The target was a hypersensitive response-inducing protein from a fungus of the sordariomyceta, possibly just one domain of it.

Target sequence: MQFFATALLAASAVSAAAIKRDVVFSVSDFSAACIAHSTQCSYSFGVIQPGTMETTPVTCSAMVTANNDGTLPDVTDGTCENSSRTWTVTRGDAGLLFTVSQQVTPSSAQSGSYTIPSSDLTKSDAPNAAVESYTGPTAFDLQ

The site combined a strand-and-loop segment running from Gln102 to Gln110 with loops around Asp22, Gln49 to Glu54, and Asn82 to Ser84. Against it lay a three-helix minibinder of 66 residues.

Starting binder: DPSELFKGLSSSQILEEFLNNMISLFRQFMRKMERAGGDSAASRRIRRRYMRILREMIEFFMEQLQ

In silico complex, binder last:
């Protein structure tokens, strides 16, 4: 999947408003950053199922070891507080594929995803402390 | 293992998740049916899948209440 940050976002704002979408989850207060002078990165966000009786976001977070180059690592076993929801982060060519899932039976799950574009990932230029952080919107939908 | 699905959740949290998941799946089903249109192979596949999942959800939830 190819994603272009600033120019496409500006040009597609009207088009996105016209597109009907299957939103599975809505994310709020999303943050992701590797910690300066640490081997750890932090992920944190709230998530709800839109159009349900759910009104209080479920809190999900993790502290994970950074990649050797100081970038945000993949997450394969993300969990959430007081919830059966799980989440993953997978780095690919377009950026980070962020997925939230919730099993509804032992064999079936609801899942929604969002590709965090590479343009929303910023590295500090501090010497010996190049750490990656997310600098994009803190709220977005998962489809 | 079905017991792992709700590990650490209270009975009220399990019920709340079940009800919200039912609503969420129904909304997704309706949107998929709208896109597929009526009387199509795609719409019949969507309906069969939803009914299977719904049956499994109800059976699993009822087992958790025993």

All the structures and binding effects described here were computed, and none was measured.

With L9Y, the binder's predicted affinity for the target fell. Leu9, in the loop after the binder's first helix, had packed against target Asn82 and Ser83, whereas tyrosine only grazed Ser83 and Ser84. Binder Glu17 also lost its hydrogen bond to the target's Ser84 backbone, and binder Leu25 came away from Gln110. The ring probably could not settle where leucine had.

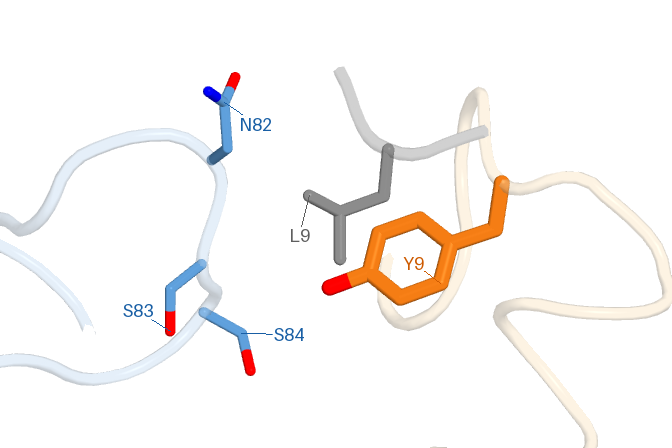
L9Y beside target Asn82, Ser83 and Ser84, with the old side chain gray, the new one orange and target residues blue. Each close-up shows one of several predicted models, with close polar atoms joined by dashes; some don't hold up in repeat predictions, and the text doesn't count them.

For F60V, in the third helix, the computed call was flat binding, so the starting design remained the current lead. Valine rested on target Pro106 as phenylalanine had, suggesting that a smaller hydrophobic group could serve that contact.

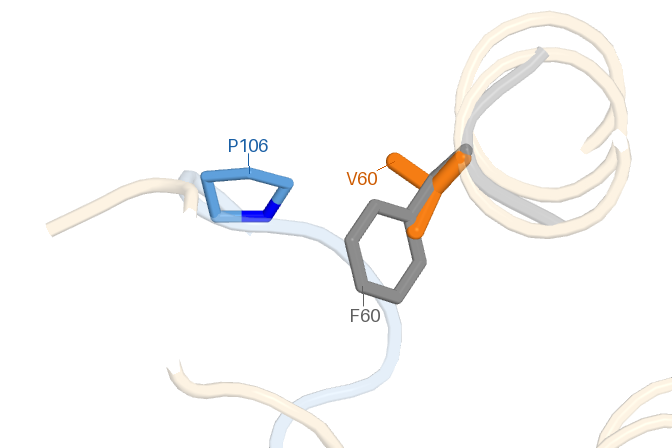
F60V beside target Pro106.

By the model's reckoning, the R27N mutant was about as good a binder as the current lead, and it was not kept. On the second helix, arginine's packing against target Gly51 gave way to a hydrogen bond from asparagine to that glycine's backbone, apparently an even trade.

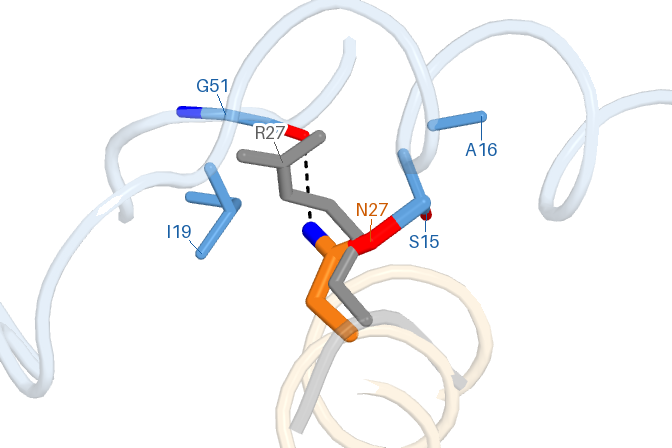
R27N with target Ser15, Ala16, Ile19 and Gly51, the old binder overlaid on the new pose.

Mutant L25F was predicted to lower affinity. From the second helix, Leu25 had touched target Val104 and Gln110, but phenylalanine retained only Gln110, and binder Glu56 lost its hydrogen bond to target Ser107. The rigid ring may have fitted less well beside the valine.

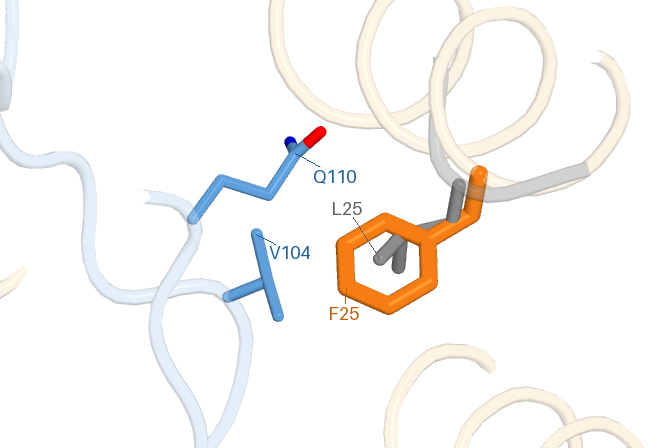
L25F with target Val104 and Gln110.

With N20K, also in the second helix, modelled affinity dropped. Asn20 had packed on target Thr52 and hydrogen-bonded to the Met53 backbone. Lysine lay against Met53 and formed a salt bridge with target Glu54, but it also approached the positive Arg85, while binder Leu19 lost contact with Met53. The new ion pair seemingly could not repay the repulsion and the missing backbone bond.

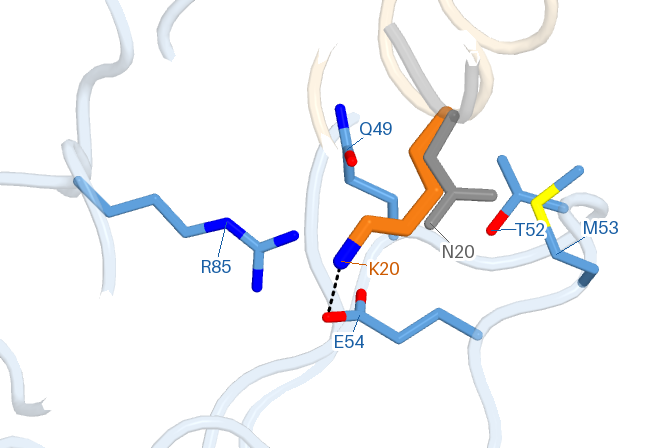
N20K among target Gln49, Thr52, Met53, Glu54 and Arg85.

The prediction for P2L was that binding went up, and this mutant became the current lead. At the start of the first helix, proline had touched only target Pro106, while leucine reached Gln103 as well. Binder Phe6 and Glu17 now packed against target Ser84, and Glu17 gained a hydrogen bond to Ser83, although binder Leu5 and Glu56 let go of Thr105 and Ser107, respectively. The longer nonpolar side chain plausibly helped both by covering more surface and by reseating its neighbours.

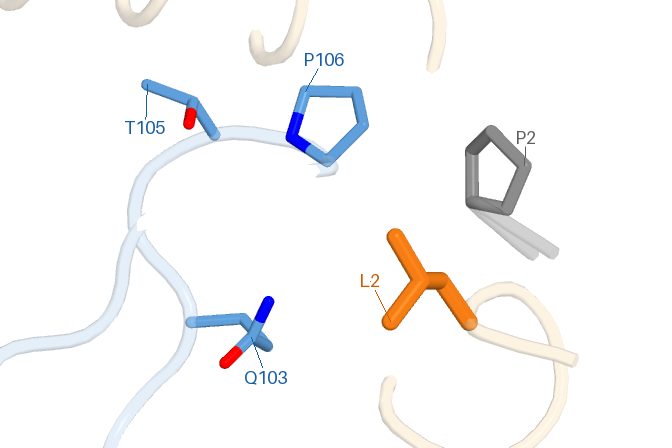
P2L with target Gln103, Thr105 and Pro106, the old binder overlaid on the new pose.

The model judged the Q13Y mutant a far weaker binder than the current lead. Gln13, early in the second helix, had only brushed target Asn82, and tyrosine packed against it. These contacts did not explain so large a loss.

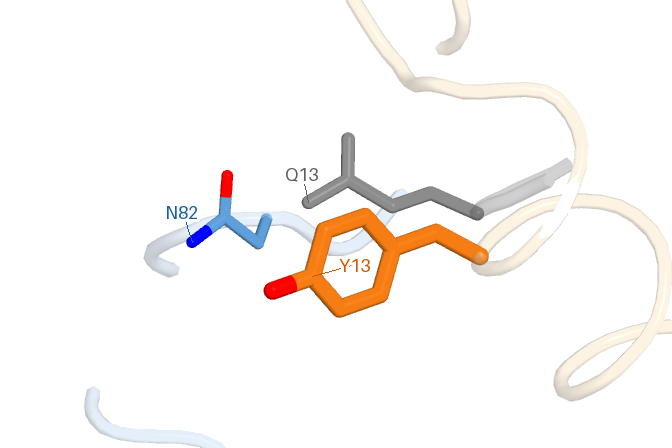
Q13Y beside target Asn82.

Mutant M62F was computed to roughly preserve affinity and was set aside. Neither methionine nor phenylalanine made lasting contact with the target from this third-helix position, which fitted the lack of effect.

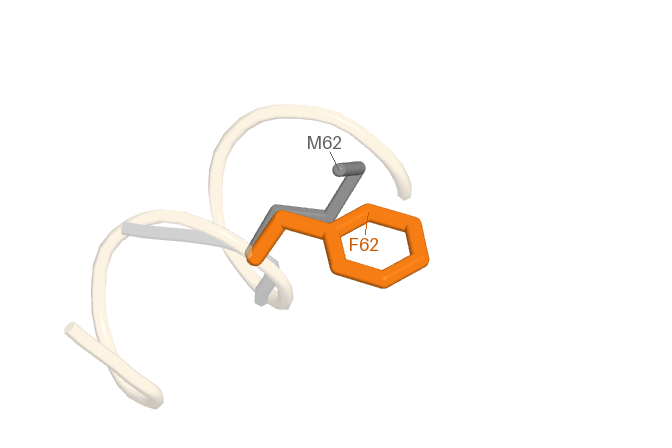
M62F, with no target residue near enough to draw.

With I23L, expected affinity stayed about where it was, and the current lead stood. Both isomers packed from the second helix onto target Thr52 and Met53. Binder Asn20 lost its packing against Met53, but the patch seemed to accept either branching pattern.

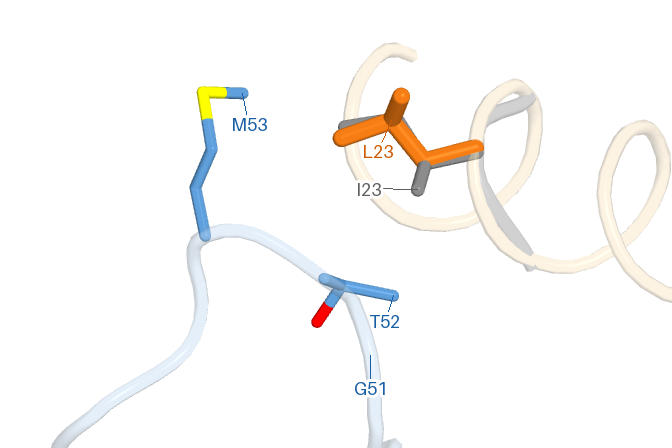
I23L with target Gly51, Thr52 and Met53.

For Q13E, predicted binding was essentially flat, and glutamine stayed. Glutamate skimmed target Asn82 just as glutamine had, so this peripheral position appeared to tolerate a charge of similar size much better than an aromatic ring.

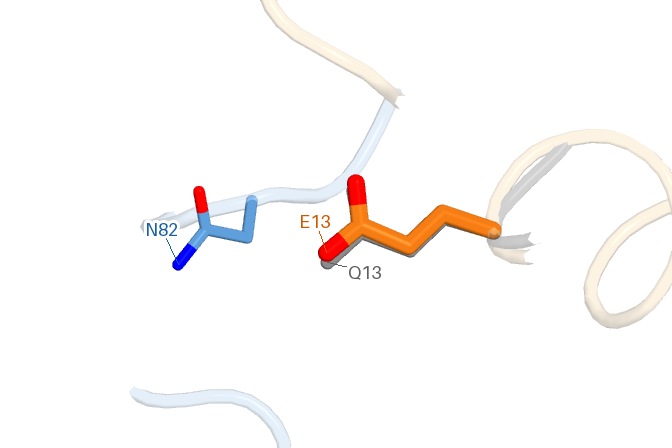
Q13E beside target Asn82, the old binder overlaid on the new pose.

As modelled, the E17D mutant bound more weakly than the current lead. From the second helix, Glu17 had hydrogen-bonded to target Ser83, Ser84 and Gln102, including the Ser84 backbone. Aspartate made only glancing contact with Ser84 and Gln102. It carried the same charge on a chain one methylene shorter, which pointed to reach as the missing property.

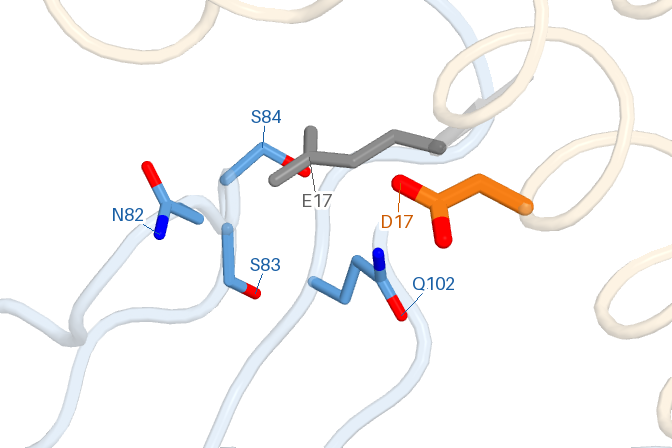
E17D with target Asn82, Ser83, Ser84 and Gln102.

Mutant F61Y was predicted to enhance affinity, and the change joined P2L in the current lead. Phe61, in the third helix, had made no stable contact with the target. Tyrosine hydrogen-bonded to the backbone of target Gln103 and packed against Val104. The added hydroxyl probably gave the ring a polar anchor on that strand.

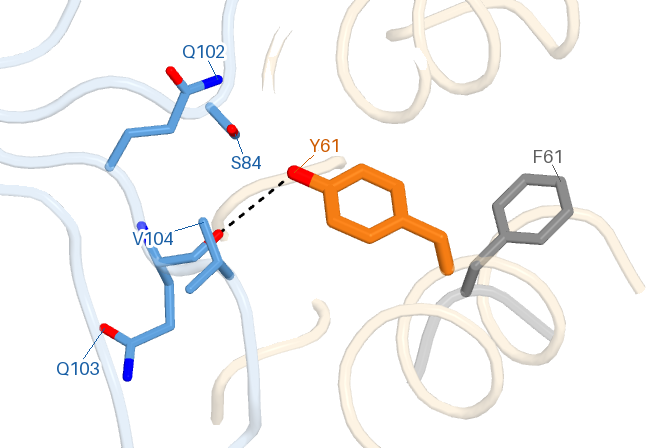
F61Y with target Ser84, Gln102, Gln103 and Val104.

With L9R, computed affinity fell steeply. Leucine's packing on target Asn82 and Ser83 dwindled to arginine's faint contact with that loop. Binder Phe6 left target Ser84, Glu17 lost its bond to the Ser84 backbone, and binder Phe60 left Gln103. New hydrogen bonds from binder Gln28, Arg31 and Glu56 did not compensate. Tyrosine had cost the same Glu17 bond, suggesting that a compact leucine here supported the adjacent polar network.

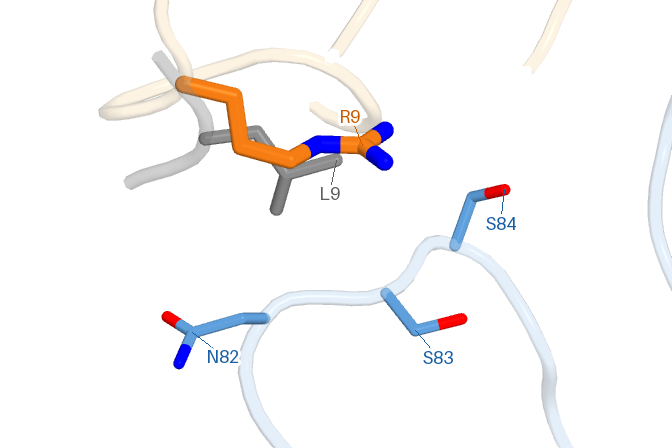
L9R beside target Asn82, Ser83 and Ser84.

The computed call for S24A was that binding rose, and the change was carried into the current lead. Ser24, midway along the second helix, had hydrogen-bonded to target Gln110, whereas alanine scarcely touched Gln49, Thr52 and Gln110. Binder Asn21 gained a hydrogen bond to target Gln102 and binder Gln28 gained one to Gln110, while Tyr61 lost its contacts with target Gln103 and Val104. Removing the hydroxyl may have let neighbouring amides pair more favorably, and alanine's preference for helices could also have helped.

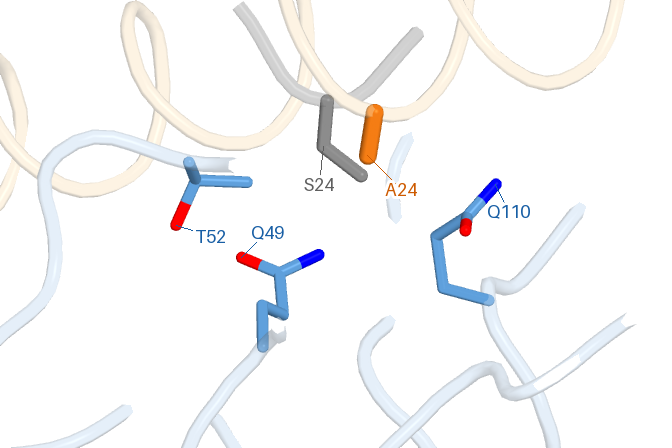
S24A among target Gln49, Thr52 and Gln110.

In the model's estimate, the E56Q mutant bound about as well as the current lead, and it was not adopted. Both side chains leaned on target Thr105 from the third helix, a contact that apparently needed no charge.

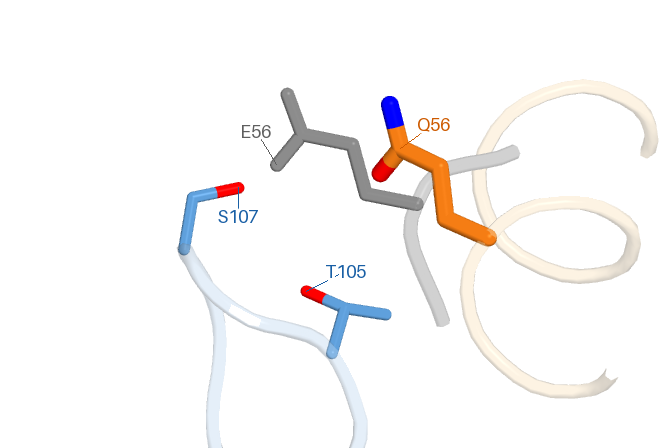
E56Q with target Thr105 and Ser107.

Mutant E17Q came out as affinity-lowering in the prediction. Glutamine kept the hydrogen bonds to target Ser84 and added one to Ser83, but lost the bond to Gln102. Binder Gln13 now packed on target Asn82 and Tyr61 regained the Gln103 backbone, without rescuing the result. Aspartate had also lost the Gln102 bond, so the position probably needed both glutamate's length and its carboxylate.

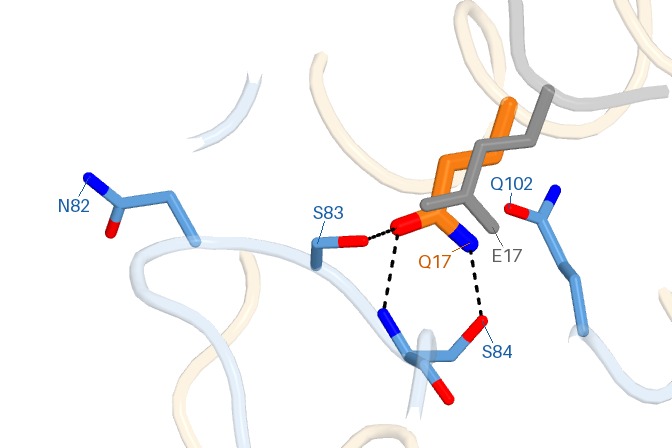
E17Q with target Asn82, Ser83, Ser84 and Gln102.

With Q13E, now made on the updated lead, predicted affinity again held roughly level, and the change was left out. Either side chain only grazed target Asn82, presumably leaving the charge little to act on.

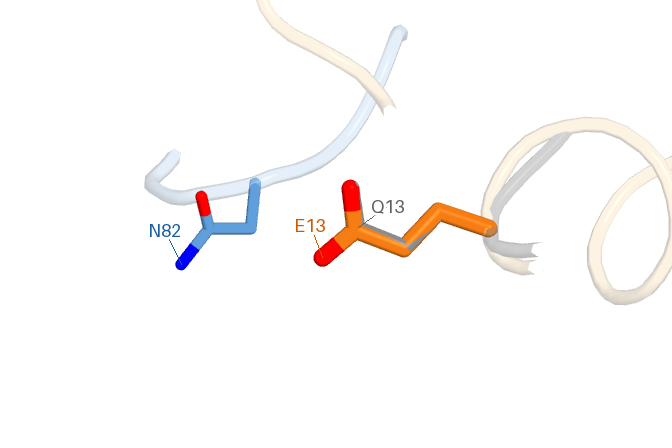
Q13E beside target Asn82.

The best design overall combined P2L, F61Y and S24A. It was predicted to bind far better than the starting design, and its interface was modelled with confidence.

Final binder: DLSELFKGLSSSQILEEFLNNMIALFRQFMRKMERAGGDSAASRRIRRRYMRILREMIEFYMEQLQ

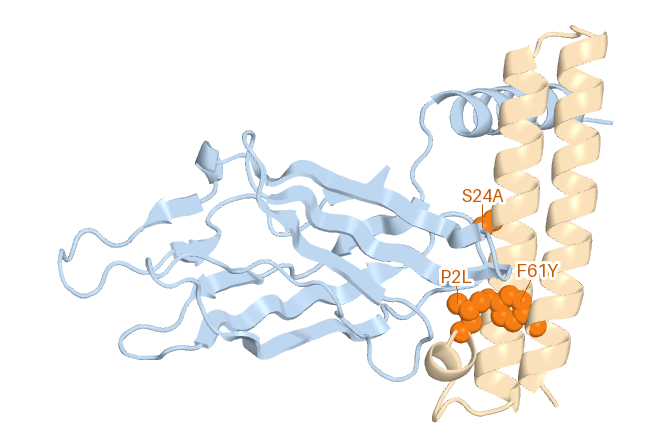
The final complex, with the target pale blue, the binder pale orange and the side chains changed by P2L, S24A and F61Y as orange spheres.

Against this target, the predictions favored a polar core on the binder's second helix with nonpolar packing around it. The clearest preferences were for glutamate at binder position 17, spanning target Ser84 and Gln102, and leucine at 9, against target Asn82 and Ser83. Asparagine at 20 suited the target's Met53 backbone, and alanine was preferred to serine at 24. In the final model, binder Asn21 and Gln28 bonded to target glutamines, and binder Arg31 and Arg35 paired with target Asp22, though none of these was varied.

Near the target's Gln103 to Pro106 stretch, the predictions favored leucine at binder position 2 and tyrosine at 61, although the tyrosine's contacts did not persist in the final model. Binder positions 23, 27, 56, 60 and 62 tolerated the substitutions tried, as did 13 with glutamate. The changes to avoid were aromatic rings at 9, 13 and 25, positive charges at 9 and 20, and shortening or neutralizing Glu17.